Target, elongation factor Tu from Pelagibius: MPQPTPDIEAEIRFLPTEEGGKNIPCRSGYFPNHDFGLPGSLNDARHSFPDVEEVRPGDTVRSEMTFLAPELQRGRLYEGFDFTVQEGNWIVGYGRVTKVLNPDLLQPVG

Starting nanobody (VHH): QVQLQESGGGLVQAGGSLRLSCTVSGRIDRFSRLGWFRQAAGKGREFVAAMLGIGDFTYHTDSVKGRFTISKDSAKNTMYLQMNSLKPEDTAVYYCAHGRIRGGGFVEENVDNWGQGTQVTVSS

Structure prediction before any mutation:
Amino acid sequence: MPQPTPDIEAEIRFLPTEEGGKNIPCRSGYFPNHDFGLPGSLNDARHSFPDVEEVRPGDTVRSEMTFLAPELQRGRLYEGFDFTVQEGNWIVGYGRVTKVLNPDLLQPVG
Amino acid sequence: QVQLQESGGGLVQAGGSLRLSCTVSGRIDRFSRLGWFRQAAGKGREFVAAMLGIGDFTYHTDSVKGRFTISKDSAKNTMYLQMNSLKPEDTAVYYCAHGRIRGGGFVEENVDNWGQGTQVTVSS
Repeated sequence: MPQPTPDIEAEIRFLPTEEGGKNIPCRSGYFPNHDFGLPGSLNDARHSFPDVEEVRPGDTVRSEMTFLAPELQRGRLYEGFDFTVQEGNWIVGYGRVTKVLNPDLLQPVG
Repeated sequence: QVQLQESGGGLVQAGGSLRLSCTVSGRIDRFSRLGWFRQAAGKGREFVAAMLGIGDFTYHTDSVKGRFTISKDSAKNTMYLQMNSLKPEDTAVYYCAHGRIRGGGFVEENVDNWGQGTQVTVSS
């Protein structure tokens, strides 16, 4: 069965526990909030970590992300787009878009 | 209100090294990013390197990867750019920059505060 195509690929750096990050590892299927800069809005997305079975606090990993509501990002995203990874108001990491896979989300170029 | 002060620029031969410093005052938090831009004569300011948040997530423009390293000393409120294997095309005014992470890349339009700039000149 083919996997759903993710919306973006990103590099994610999870904060070390001693710097206020998570206390426990996470795995593919992790589904936190993110701040992509929409006013008053955090955006849920599911992560798949294709290169590792487990992501520990302090790791930098490649993630394939699928948004719960991708229409909110329509035409907004591009390589180098920075965002936060959050559980509620708690920042647990930072991300940078490395590929926009869903073309509906890609910012038009001139 | 964030204020930035660069130092460490100068004249260096190709292949040499310099370390730029940026002293930061004002409020920096988990939504901040700090970094370096540069402006060659007759060109706009271009991104060099950034550090996101309070952690150690850094990235660099392709032309400086492996040669330049961004770092910080939180006890001194100072960010650094270590520049190794310098080339004449690295000649530029280097600016320390601060902005909030509010969605989008660290580009000139998304910088909230600039330093005054420090000249780096790389001779052949």

The site lay mainly on target strands carrying Glu11, Arg13, Asp82, Phe83, Ile91 and Tyr94 to Arg96, along with Tyr78 in a loop. The starting binder met it with Arg30, Phe31 and Arg33 of CDR1, Leu52, Asp56, Phe57 and Tyr59 of CDR2, and Ile101, Gly104 and Gly105 of CDR3. Residues are numbered sequentially along each chain, not by an antibody scheme.

All structures and outcomes here were computed, and no affinity was measured. Each mutant was made from, and compared with, the parent sequence, meaning the best design up to that point.

## Mutant 1: L52I, T58P, Y59H

With L52I, T58P and Y59H in place, predicted binding was stronger than for the parent sequence. In CDR2, Ile52 lay against target Asp82 and Tyr94 as leucine had, and Pro58 just brushed target Arg96. His59 kept the tyrosine's packing against Arg96 but lost its hydrogen bond and packing with Asp82, while binder Asp56 lost its salt bridge to target Arg13. These contacts did not explain the gain, and no single mutation could be credited. All three were carried forward.

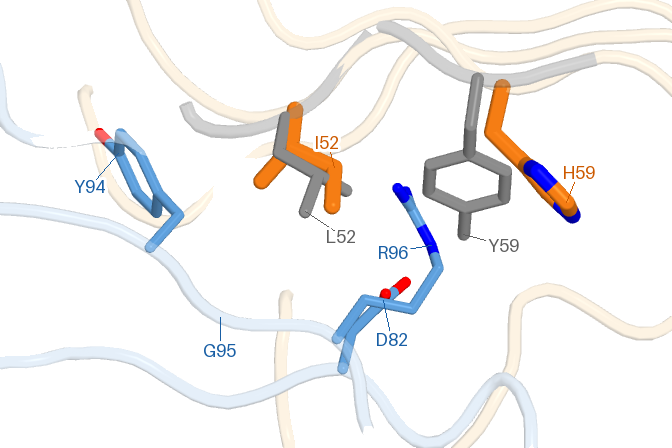
L52I and Y59H, with old side chains in gray, new ones in orange, and target Asp82, Tyr94, Gly95 and Arg96 in blue. In every panel, a dashed line is a polar contact in that particular model; the text goes by what most predictions agree on, which may be fewer bonds.

## Mutant 2: G53A

Mutant G53A behaved as an improved binder in the prediction and became the parent sequence. The CDR2 glycine had grazed target Tyr94, whereas alanine made no lasting contact. Elsewhere, binder Phe31 gained packing against target Thr84, and binder Ile52 lost its packing against target Asp82. Alanine restricts the backbone, so it may have helped indirectly by shaping the loop.

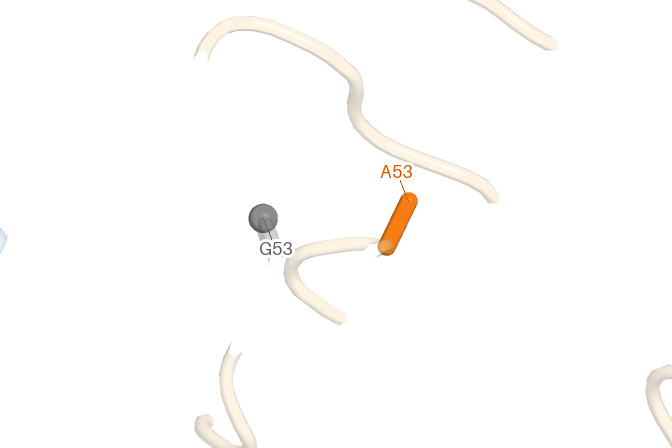
G53A, with the old binder laid onto the new pose and no target residue near enough to draw.

## Mutant 3: G104A

The modelled interface after G104A was far less stable, and the mutation was dropped. Like the glycine, Ala104 in CDR3 formed a backbone-to-backbone hydrogen bond with target Asp82. The contacts therefore left the cost of the added methyl group unexplained.

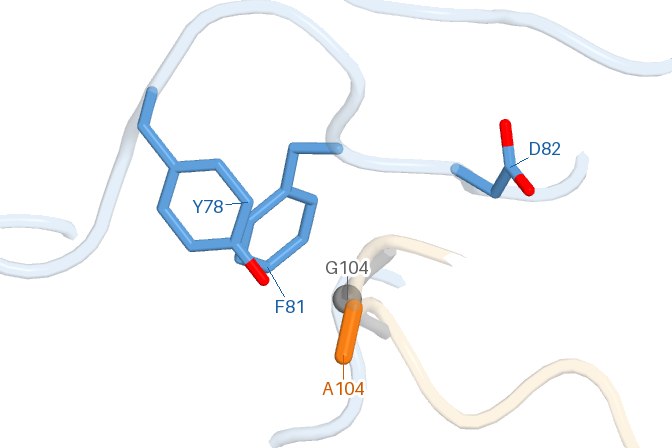
G104A beside target Tyr78, Phe81 and Asp82.

## Mutant 4: G104L

The prediction for G104L suggested far poorer binding. Binder Gly104 had bonded to the backbone of target Asp82, but the leucine mutant could not be placed reliably on the target. A bulky nonpolar group may have been hard to accommodate where the two backbones met. Glycine stayed.

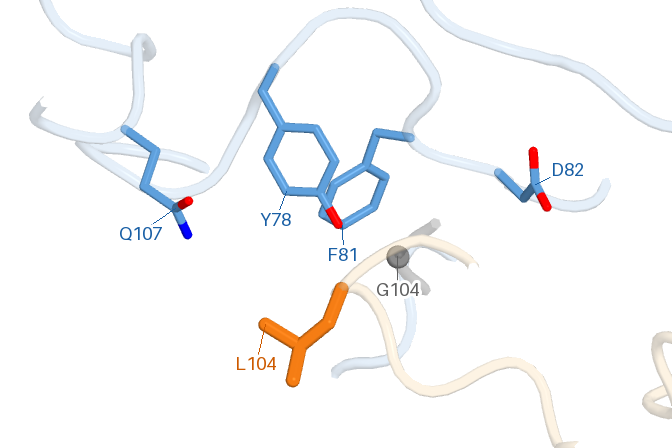
G104L with target Tyr78, Phe81, Asp82 and Gln107.

## Mutant 5: G103S

The G103S mutant was predicted to bind far worse and was set aside. Gly103 in CDR3 had only skimmed target Phe36, Gly37, Phe81 and Asp82, yet serine left the binding pose uncertain. The loop may have needed either the small size of glycine or its unusual range of backbone angles.

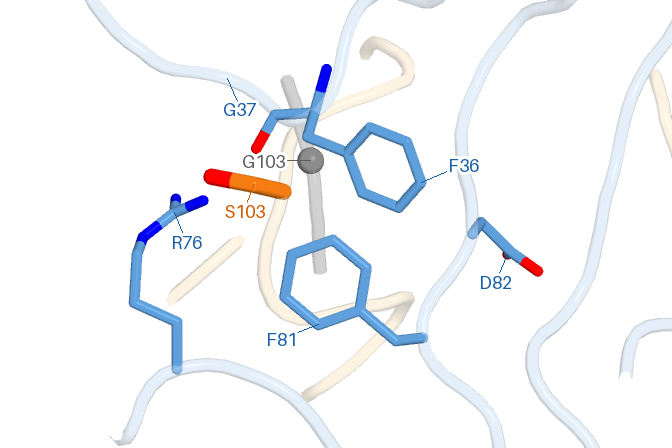
G103S laid onto the parent's pose, near target Phe36, Gly37, Phe81 and Asp82.

## Mutant 6: I52S, F57S, H59Y

With I52S, F57S and H59Y in place, computed binding was far weaker, and none was kept. In the parent's CDR2, Ile52 rested on target Tyr94, Phe57 spanned target Glu11, Arg13 and Tyr94 to Arg96, and His59 by now hydrogen bonded to target Arg96. The mutant had no dependable pose. Replacing two large hydrophobic side chains with serine was a plausible cause, though the three effects were not separated.

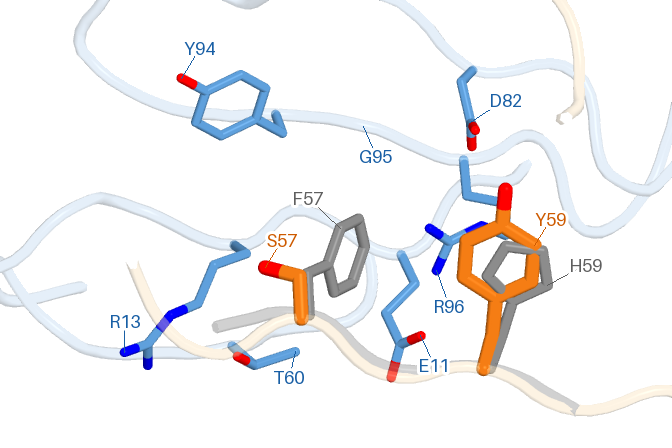
F57S and H59Y laid onto the parent's pose, with target residues including Glu11, Arg13, Asp82, Tyr94 and Arg96.

## Mutant 7: D56R

Mutant D56R was modelled as a severely compromised binder and was discarded. Asp56 in CDR2 had only marginal contact with target Arg13, whereas arginine packed against target Pro16 and formed a salt bridge with target Glu19. The pose shifted, and binder Phe57 lost its packing against target Glu11, Gly95 and Arg96. The new charge pair apparently did not make up for that loss.

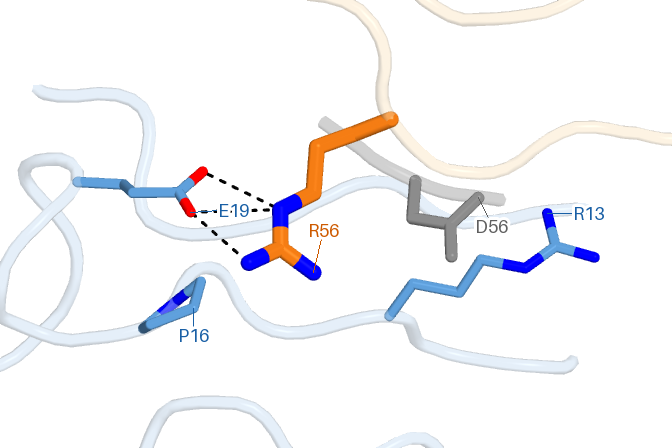
D56R with target Arg13, Pro16 and Glu19.

## Mutant 8: F106Y

After F106Y, the interface was predicted to be much less stable. Phe106 in CDR3 had lightly touched target Asp82, and tyrosine made no consistent contact with the target. So small a change in contacts did not account for the size of the loss. Phenylalanine was retained.

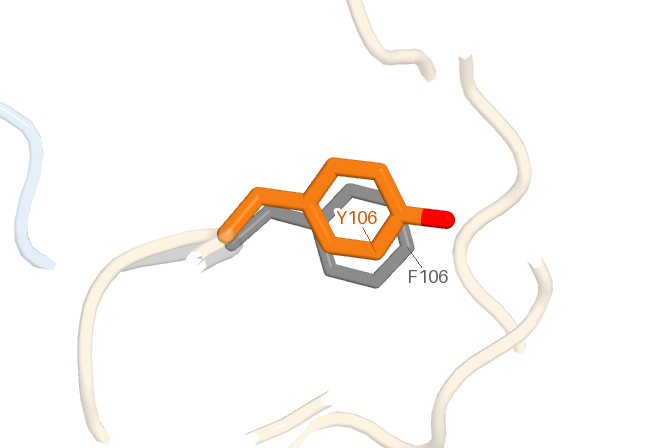
F106Y, with no target residue close enough to draw.

## Mutant 9: G104D

Modelling G104D suggested essentially unchanged binding, so the parent sequence stood. Binder Asp104 preserved the backbone hydrogen bond with target Asp82. Since aspartate was tolerated where the smaller alanine was not, size alone could not explain this position, and the contacts offered no other reason.

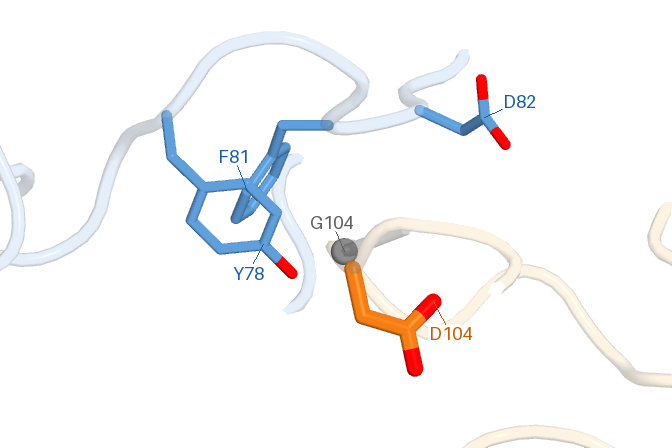
G104D beside target Tyr78, Phe81 and Asp82.

## Mutant 10: F31H

The F31H mutant was predicted to bind better and became the parent sequence. Phe31 in CDR1 had packed against target Thr84 and Ile91, and histidine kept only the Ile91 contact. In CDR2, the backbone of Gly55 gained a hydrogen bond to target Arg13. The smaller, more polar ring may have let the binder settle more favorably on the strands.

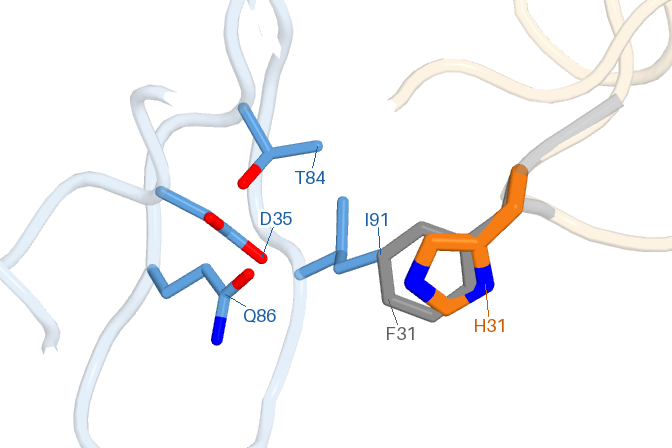
F31H with target Asp35, Thr84, Gln86 and Ile91.

## Mutant 11: R33L, G103S, G105L

With R33L, G103S and G105L in place, predicted binding was far weaker than for the parent sequence, which was retained. Binder Arg33 had formed a salt bridge with target Asp82, which leucine cannot do, and the backbone of binder Gly105 had bonded to target Tyr78. No reliable pose emerged. G103S had already been very damaging alone, so the cost of the two leucines remained unknown.

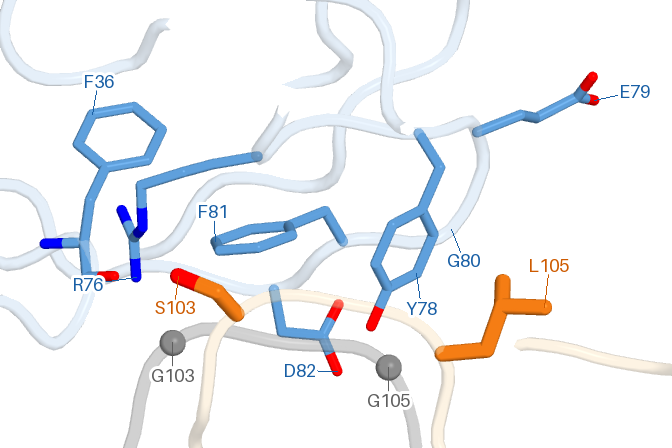
G105L and G103S laid onto the parent's pose, near target Phe36, Arg76 and Tyr78 to Asp82.

## Mutant 12: F57K

Mutant F57K behaved as a badly compromised binder in the prediction and was dropped. The ring of binder Phe57 had covered target Glu11, Arg13, Thr60, Tyr94, Gly95 and Arg96. With lysine, the binder's placement became uncertain. Lysine lacks a flat packing face, and its positive charge was probably unwelcome near the two target arginines.

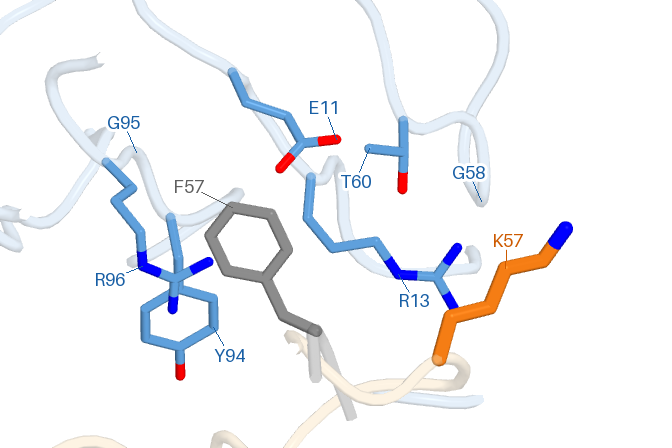
F57K laid onto the parent's pose, with target residues including Glu11, Arg13, Thr60, Tyr94 and Arg96.

## Mutant 13: P58G

The computed interface after P58G was far less stable, so proline stayed. Binder Pro58 had only grazed target Arg96, and glycine made no persistent contact. The bond from binder Gly55 to target Arg13 also disappeared. Proline may have served mainly to stiffen CDR2 next to Phe57, a role that flexible glycine would fill poorly.

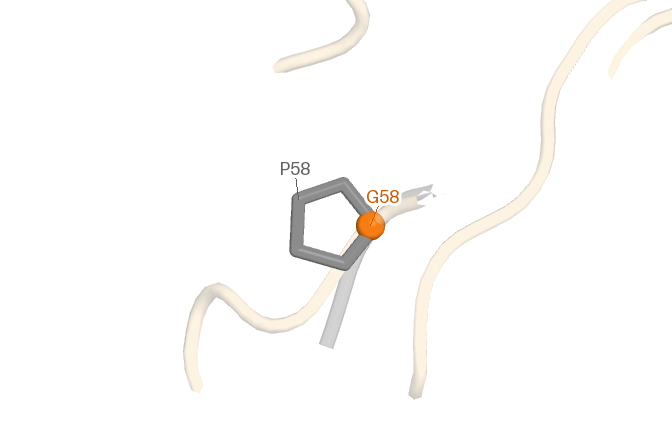
P58G, with no target residue within drawing distance.

## Mutant 14: F57M

The prediction for F57M suggested poorer binding, and it was not kept. Binder Met57 retained the ring's packing partners except target Thr60 and added a backbone hydrogen bond to target Arg96. Target Arg13 regained its salt bridge with binder Asp56 but lost its bond to binder Gly55. The penalty was milder than for lysine, suggesting that an uncharged, hydrophobic chain could partly stand in for the ring.

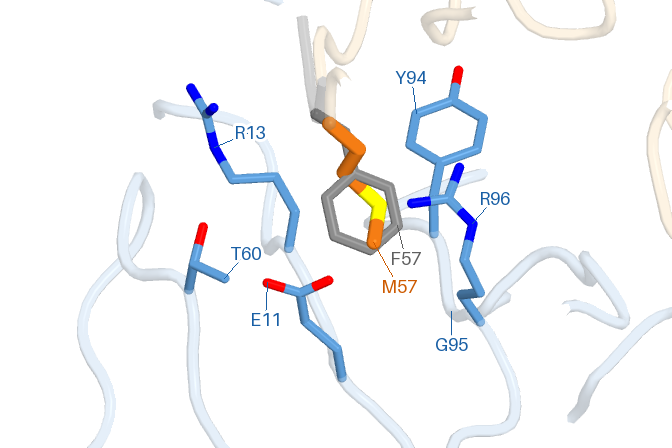
F57M with target Glu11, Arg13, Thr60 and Tyr94 to Arg96.

## Mutant 15: H59W

The H59W mutant was expected to bind far worse and was set aside. Binder His59 had both packed against and hydrogen bonded to target Arg96. Tryptophan kept only the packing, and binder Gly55 again lost its bond to target Arg13. The larger ring may have disturbed the seating of CDR2.

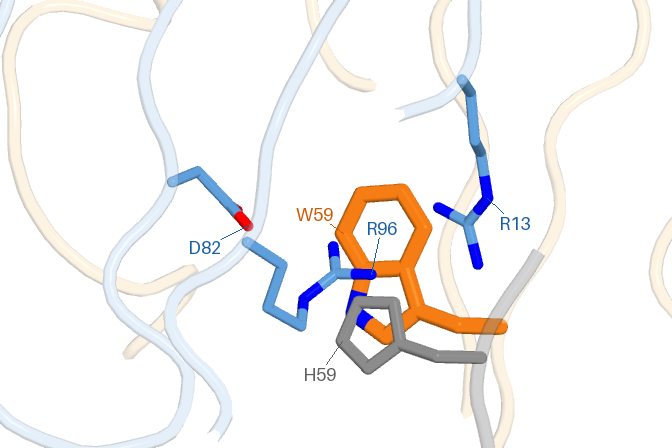
H59W with target Arg13, Asp82 and Arg96.

## Mutant 16: H31F, R102S, G104R

With H31F, R102S and G104R in place, modelled binding was much weaker, and the parent sequence stood. Binder His31 had rested on target Ile91, binder Arg102 had brushed target Phe36 and Gly37, and binder Gly104 had bonded to the backbone of target Asp82. The mutant gave no trustworthy pose. It reversed a favorable mutation and altered a sensitive CDR3 position, but the loss could not be assigned to any one change.

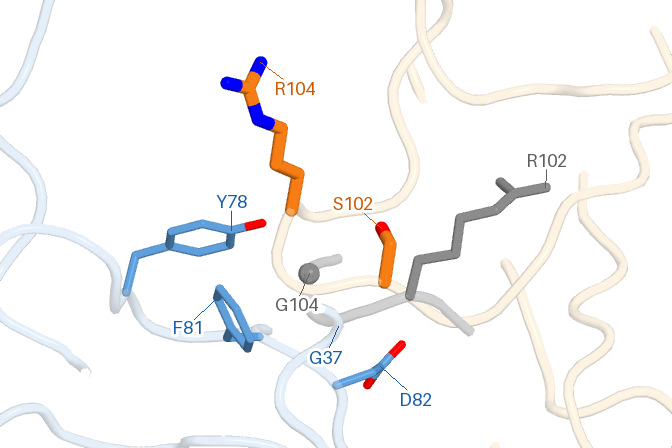
G104R and R102S with target Gly37, Tyr78, Phe81 and Asp82.

## Mutant 17: R30H

Mutant R30H was predicted to bind about as well as the parent sequence and was not adopted. Arg30 in CDR1 by now hydrogen bonded to the backbone of target Glu19, and through its own backbone to target Tyr94. Histidine made both bonds, which probably explained the tolerance.

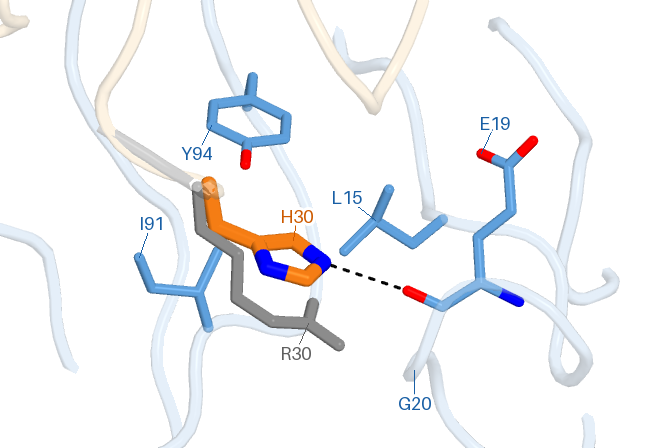
R30H with target Leu15, Glu19, Gly20, Ile91 and Tyr94.

## The final design and what the target favored

The best design overall was mutant 10: QVQLQESGGGLVQAGGSLRLSCTVSGRIDRHSRLGWFRQAAGKGREFVAAMIAIGDFPHHTDSVKGRFTISKDSAKNTMYLQMNSLKPEDTAVYYCAHGRIRGGGFVEENVDNWGQGTQVTVSS

It carried F31H, L52I, G53A, T58P and Y59H. Its interface was modelled with confidence, and its predicted binding was far better than that of the starting nanobody.

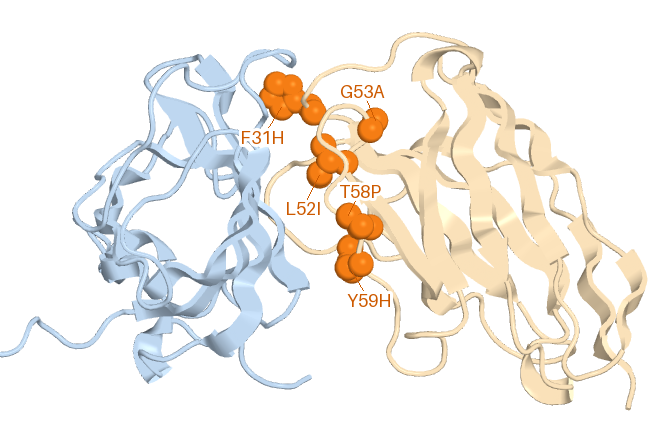
The whole final complex, with the target in pale blue, the binder in pale orange, and side chains that differ from the start as orange spheres.

The predictions favored a CDR2 built around Phe57, whose aromatic ring lay across the target strands between Arg13 and Arg96. Beside it they favored a compact hydrogen-bonding ring, His59, against target Arg96, with Ala53 and Pro58 probably holding the loop's shape. In CDR1, histidine was preferred to phenylalanine at position 31, against target Ile91, and either arginine or histidine supplied the hydrogen bonds at position 30.

The favored design also placed the binder's hydrophobic Ile52 and Ile101 on target Tyr94 and paired binder Arg33 with target Asp82, although none of these was tested alone. CDR3 used its backbone at Gly104 and Gly105 to bond to target Asp82 and Tyr78, respectively. Its Gly103 and Phe106 were worth keeping despite their faint contacts.

The predictions argued against lysine or methionine at binder position 57, arginine at 56, glycine at 58 and tryptophan at 59. In CDR3 they disfavored serine at 103, tyrosine at 106, and alanine or leucine at 104, where aspartate was tolerated. New polar contacts did not pay off when they came with reduced packing at binder position 57.